Shaping a minibinder for a DinB-like protein

How can a small helical protein grip a surface that mixes aromatic rings, histidines and charged groups? It must cover the oily patches without leaving polar atoms short of partners. That is the problem posed by this DinB-like domain-containing protein from Arachidicoccus sp. BS20. Every structure and binding effect here is computed, and none is measured.

The target sequence: MMPRPQQNEYPPYFERYISLVEGESIAEVISKYNDEQLNYVDALPNDKANFAYAENKWTVKEAVQHISDTERVFAYRILAMSRGEMQTLTGFDQNIYAQNSNVLRRSFDDVKEEFKAVRYATNILLRSLSEEQLLRVGNVADYKVSAKAFAFNIYGHFIHHQHILKEKYSL

The starting 71-residue binder: QKLTPAERRALYDSIRPRAKAKFEAYQRRRRRSGSPPSSAELEAFAQGLTPDEELVLMIIYLGGDYEDFLQ

A model of the two together, with the target as the first chain:
């Protein structure tokens, strides 16, 4: 059985996401969370799409777009590491991405459809990887992170935002 | 008393260029010495950061959540 990411595979900051994820392998994580997470997004009410719980906070639609953007970036890092990329991977600034997403001009159904498509592609990639590929460590700037840590981070980052949507947005 | 979200936003904007400059200076020193990235050296660098500075770097580079800063 392949173990979950060890603390030396990621910066301590990622513990806030990875610790939210139950399961000892990415296959177990997908089995436990994927359908629940897809259903949660699908069930978000369309009439709340432009709701924000306070001034200067993301709307629901912006939060879902952020989840998708982040997953695309983490999946790219996993892909690059699994393919043997030796170059340092760049960072991304989520506020710049949100400002340039055009999400406010998109329907919430379209944003939900993007999330489903992104997650579908993510899971195909994750299921295709060997244990050796998941253990590969890449450099994001100077931070060393394993592909397996990013894989758990995808699911944990969703759980983190799901908690915020439930607690702050009452959804 | 804790800062408001607006005060936290202003703090983020003030910290971001300084934290980024500190990190880039560390990266330049590492590159000039010919050293590859090292977790031990990065941990040593991080010990010189405030918790807010470290969180800002996570947001900029690793995909940390800006909302975590605003709480």

Each round makes substitutions in the binder and is compared with the parent sequence, the best design up to that point.

Does M58→A weaken or strengthen the predicted association with the target? It strengthens it. In the binder's third helix, methionine lies against target Y13 and Y143. Alanine keeps only Y13, while binder L42 gains contact with target D142. These contacts do not clearly explain the gain, but A58 joins the parent sequence.

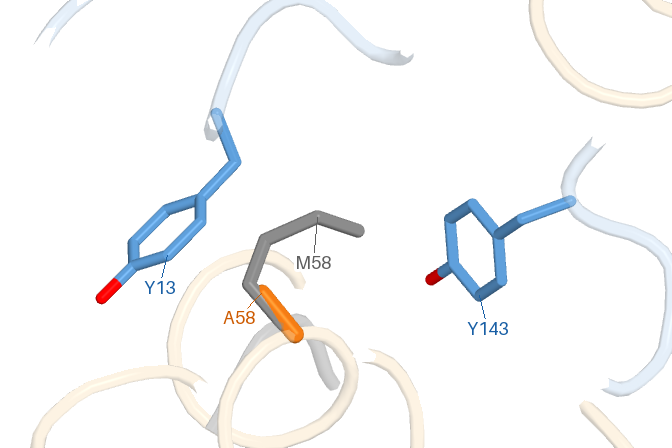
M58→A beside target Y13 and Y143, with the old side chain gray, the new one orange and target residues blue. Throughout, dashed lines are the polar contacts of just the one model drawn; the text goes by what most predictions agree on, which may be fewer bonds.

How does F23→G stack up against the parent sequence on predicted binding? Far behind, with no reliable bound arrangement. The ring in the first helix rests on target A141, D142 and Y143. Glycine removes that surface and may also loosen the helix.

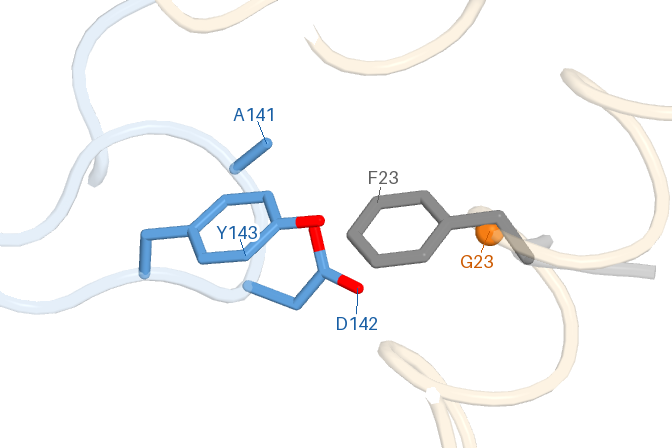
F23→G beside target A141, D142 and Y143.

Would you rate P37→V + D68→L as positive, negative or null for predicted affinity? Negative, most likely. Loop residue V37 adds target K144 to proline's contacts with N139 and D142. In the fourth helix, L68 leans on target R16, giving up aspartate's salt bridge to it and hydrogen bond to H160. Binder D65 also loses hydrogen bonds to target Y17 and H66. The polar losses may be responsible, though neither substitution is isolated.

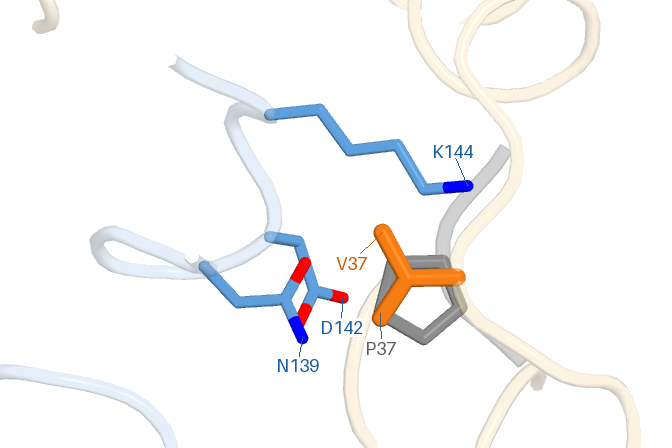
P37→V beside target N139, D142 and K144.

Does A58→L weaken or strengthen the modelled association? It does neither. Leucine keeps target Y13 and recovers Y143, so that extra contact appears to add little. Alanine stays.

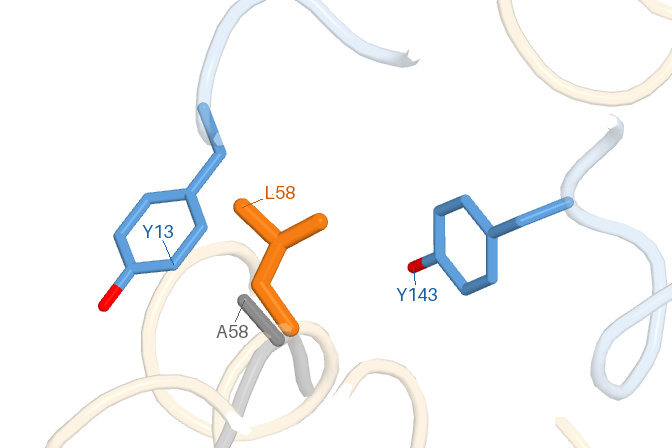
A58→L beside target Y13 and Y143.

How does P37→V + E67→D + D68→L compare on predicted binding? Roughly level, so the parent sequence stands. V37 again reaches target K144, and L68 meets R16 and H160. The shorter D67 forfeits the salt bridge to target K57 and the contact with W58, yet binder D65 keeps its hydrogen bonds. Only E67→D separates this variant from round three, so it seems to help in this setting.

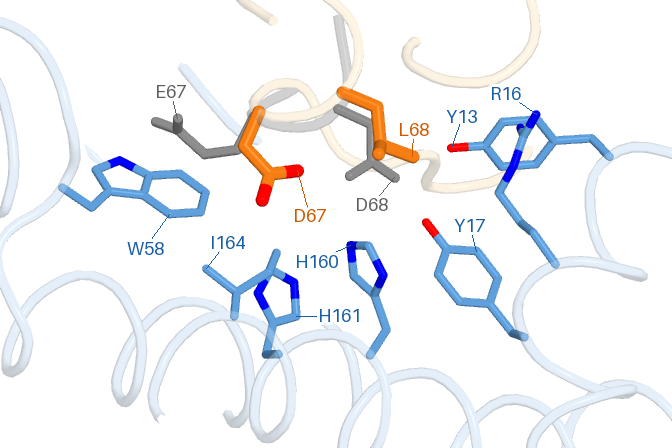
D68→L and E67→D near target R16, W58, H160 and H161.

Is R30→V + L55→V + D68→V positive, negative or null for computed affinity? Strongly negative, most likely, and the binder finds no dependable placement. In the parent sequence, R30 pairs with target D142, L55 covers target Y13, and D68 pairs with target R16. Valine cannot form salt bridges and favors helices less than leucine, but the blame cannot be divided.

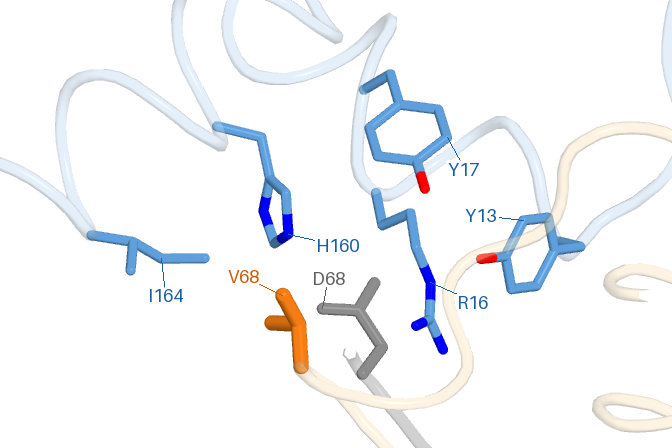
D68→V near target R16, Y17 and H160, with the variant laid onto the earlier design's pose.

Does R16→I + F23→V + L57→I weaken or strengthen the predicted association? It weakens it. Binder I16 only grazes target D93, where arginine makes a salt bridge. V23 keeps target A141 but loses D142 and Y143, and I57 stays marginal, like the leucine before it. Binder Q27 and R30 also lose contacts with target D142, and new contacts with target T88 and T90 apparently do not compensate.

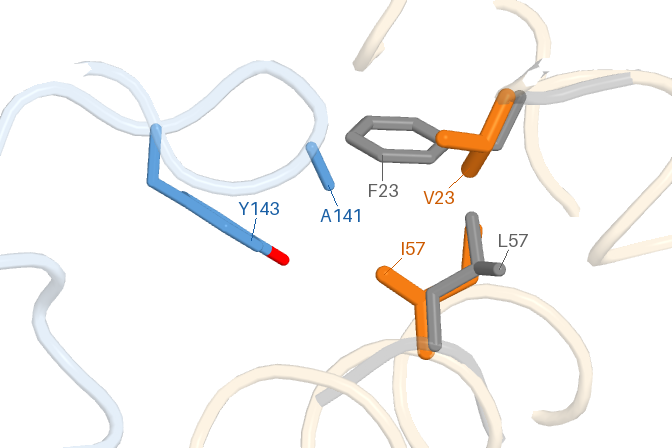
F23→V and L57→I beside target A141 and Y143, with the old binder laid onto the new pose.

Where does L55→E + L62→N + E67→D stand on modelled binding? Far behind, without a trustworthy pose. Binder L62 normally nestles among target P11, F14, V140 and Y143, while L55 covers Y13 and E67 pairs with K57. Putting polar groups on those oily surfaces is a plausible cause, although the substitutions are not separated.

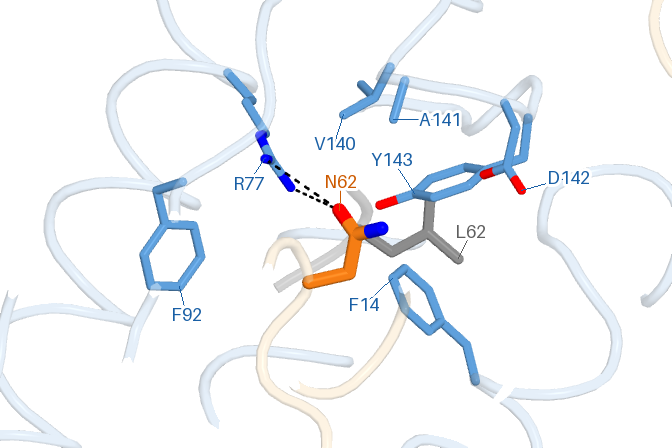
L62→N among target F14, V140 and Y143.

Would you rate L57→A as positive, negative or null for predicted affinity? Strongly negative, most likely, with no convincing complex. This third-helix leucine merely brushes target Y143, so its interface contacts do not explain the result. It may support the binder's own fold.

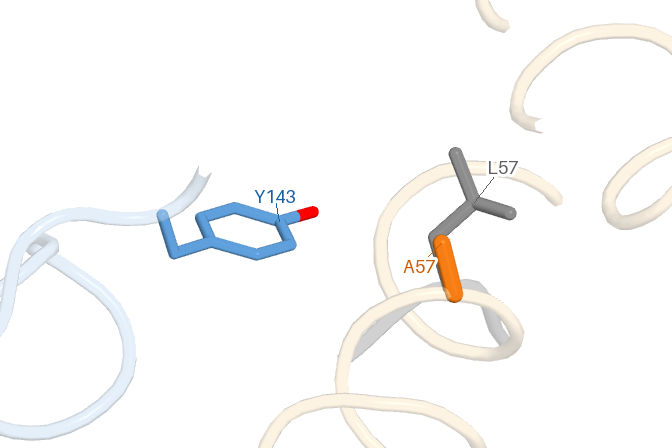
L57→A beside target Y143.

Does A6→N + D65→H weaken or strengthen the computed association? It weakens it greatly, leaving the binder's position uncertain. A6 hardly meets target N56, whereas loop residue D65 hydrogen-bonds to target Y17, H66, H157 and H161. A bulkier ring probably cannot replace a carboxylate there, though A6→N may contribute.

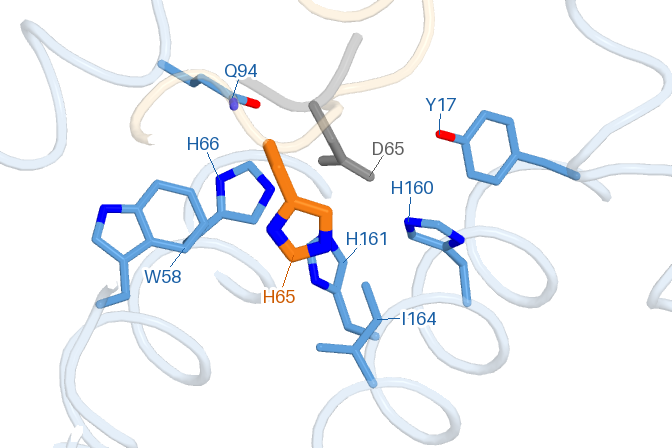
D65→H near target Y17, H66, H160 and H161.

How does F23→L stack up on predicted binding? Far behind, and no clear pose emerges. Leucine is oily but lacks the flat face that phenylalanine lays on target A141, D142 and Y143. Since valine keeps a pose in round seven, with other substitutions present, size alone is an unlikely explanation.

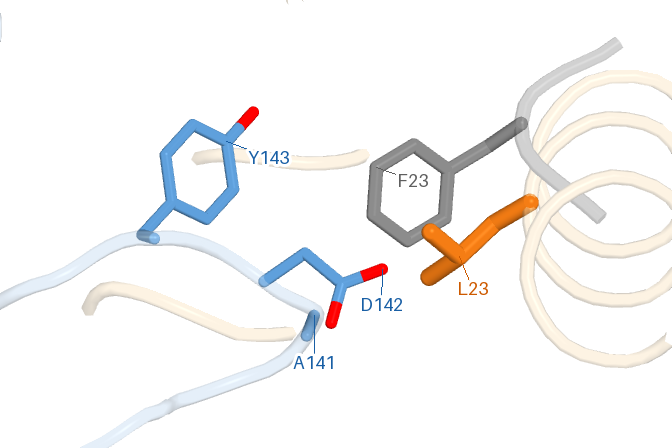
F23→L beside target A141, D142 and Y143.

Is R30→I + D65→T positive, negative or null for modelled affinity? Strongly negative, most likely, with no credible placement. Isoleucine cannot keep the salt bridge to target D142, and threonine brings only a neutral hydroxyl to the target's histidine cluster. Either change could be responsible.

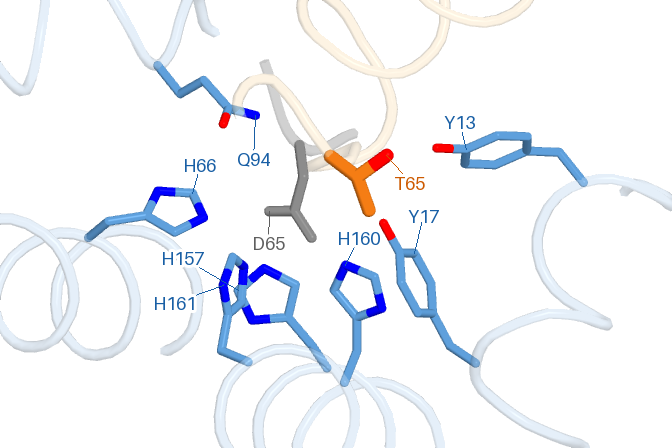
D65→T near target Y17, H66, H157 and H161.

Does P37→V + E54→Q + G64→I weaken or strengthen the predicted association? It strengthens it greatly. V37 adds target K144, and third-helix Q54 hydrogen-bonds to target Y13, where glutamate has no steady partner. Loop residue I64 keeps glycine's backbone hydrogen bond to target Q94 and now lies against Y13, F14, R16 and Y17. Binder L55 and D65 lose contacts with target Y13. Filling the aromatic hollow is an appealing explanation, but the credit belongs to the set, and all three enter the parent sequence.

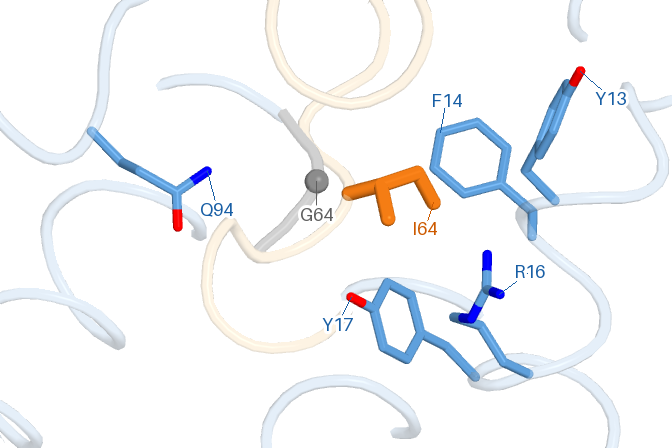
G64→I among target Y13, F14, R16, Y17 and Q94.

How does A46→E + D68→L compare on computed binding? Ahead of the parent sequence. In the second helix, E46 hydrogen-bonds to target Y13, where alanine has no lasting contact. Binder Q54 shifts from hydrogen-bonding that tyrosine to resting against it, and L62 joins it there. L68 trades the salt bridge with target R16 for nonpolar contact. Given its earlier showings, leucine's value may depend on its surroundings, or E46 may supply the gain. Both are carried forward.

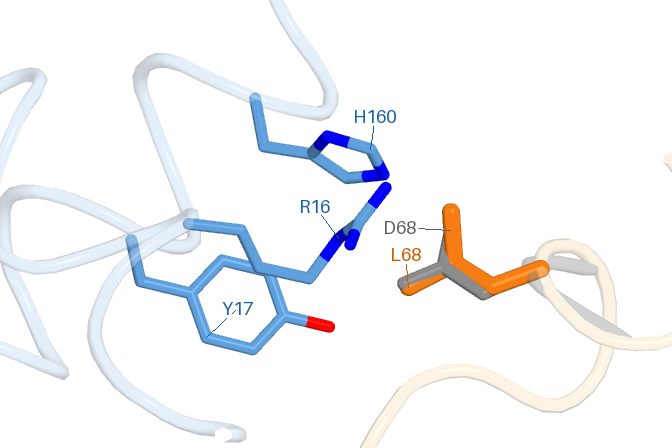
D68→L near target R16, Y17 and H160.

Would you rate R16→S as positive, negative or null for predicted affinity? Strongly negative, most likely, and the pose becomes unreliable. Serine has neither the reach nor the charge of binder R16 to pair with target D93. Isoleucine here retains a pose in round seven, so bulk or helix stability may matter too.

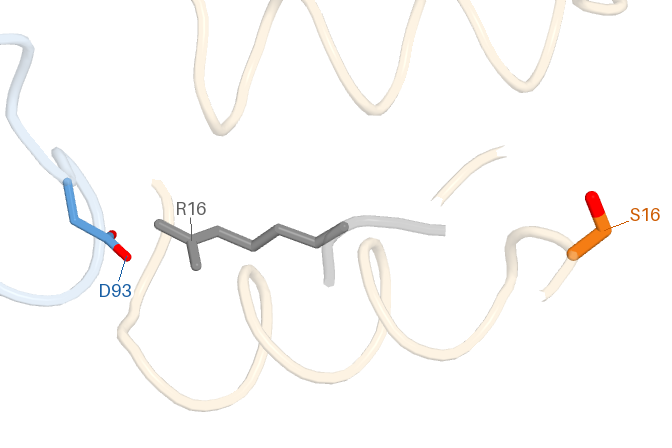
R16→S near target D93, with the variant laid onto the earlier design's pose.

Does R8→F + Q47→S + E67→D weaken or strengthen the modelled association? It weakens it greatly. Binder positions 8 and 47 have no steady target contact before or after. D67 exchanges the salt bridge to target K57 for a hydrogen bond to H160, and binder Y61 loses target Y143. Because E67→D seems helpful in round five, the contacts leave this large drop unexplained.

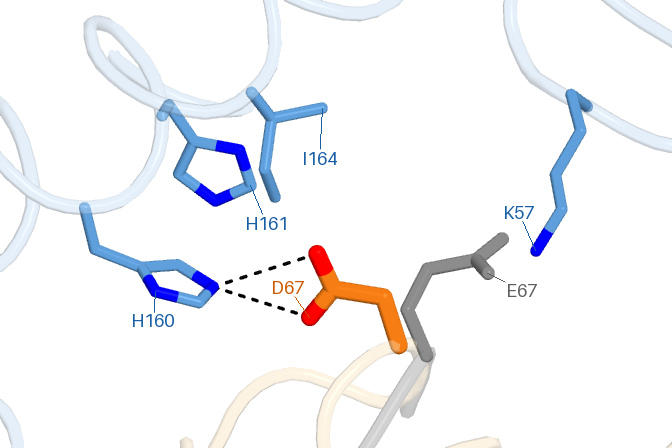
E67→D near target K57, H160, H161 and I164.

How does R16→S + S39→T stack up on predicted binding? Far behind, with no settled pose. Binder S39, in the second helix, only skims target K144. Losing the arginine that pairs with target D93 already does this much on its own, so we learn little about threonine.

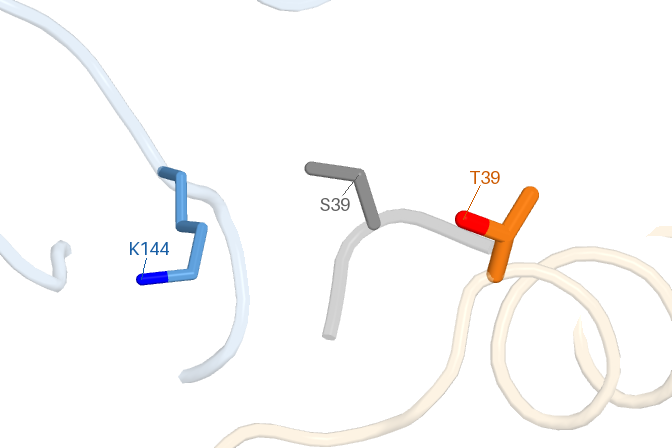
S39→T near target K144, with the variant laid onto the earlier design's pose.

The best design overall comes from round fourteen and carries P37→V + A46→E + E54→Q + M58→A + G64→I + D68→L. It is predicted to bind far better than the starting binder, with a confidently modelled interface.

Its sequence: QKLTPAERRALYDSIRPRAKAKFEAYQRRRRRSGSPVSSAELEAFEQGLTPDEQLVLAIIYLGIDYELFLQ

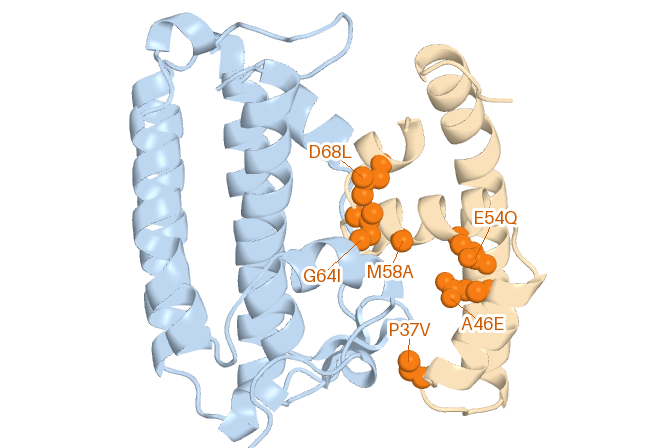
The final complex, with the target pale blue, the binder pale orange and side chains that differ from the start as orange spheres.

What, then, does this target want from a binder? The predictions favor nonpolar side chains, L62 and I64, against the aromatic patch around target Y13 and F14, with alanine or leucine at binder position 58. They favor E46 and Q54 beside target Y13, and accept V37 and L68, though the evidence for these, as for L62 and I64, comes from combined substitutions.

Along target A141 to Y143, the predictions favor binder F23, with R30 pairing with target D142. Elsewhere they favor binder R16 opposite target D93 and D65 at the histidine cluster, while backbone hydrogen bonds to target R77, F92 and Q94 persist from start to finish. They argue against replacing F23 or trimming binder R16 or L57, and, less directly, against making L62 polar or removing the charges at binder positions 30 and 65.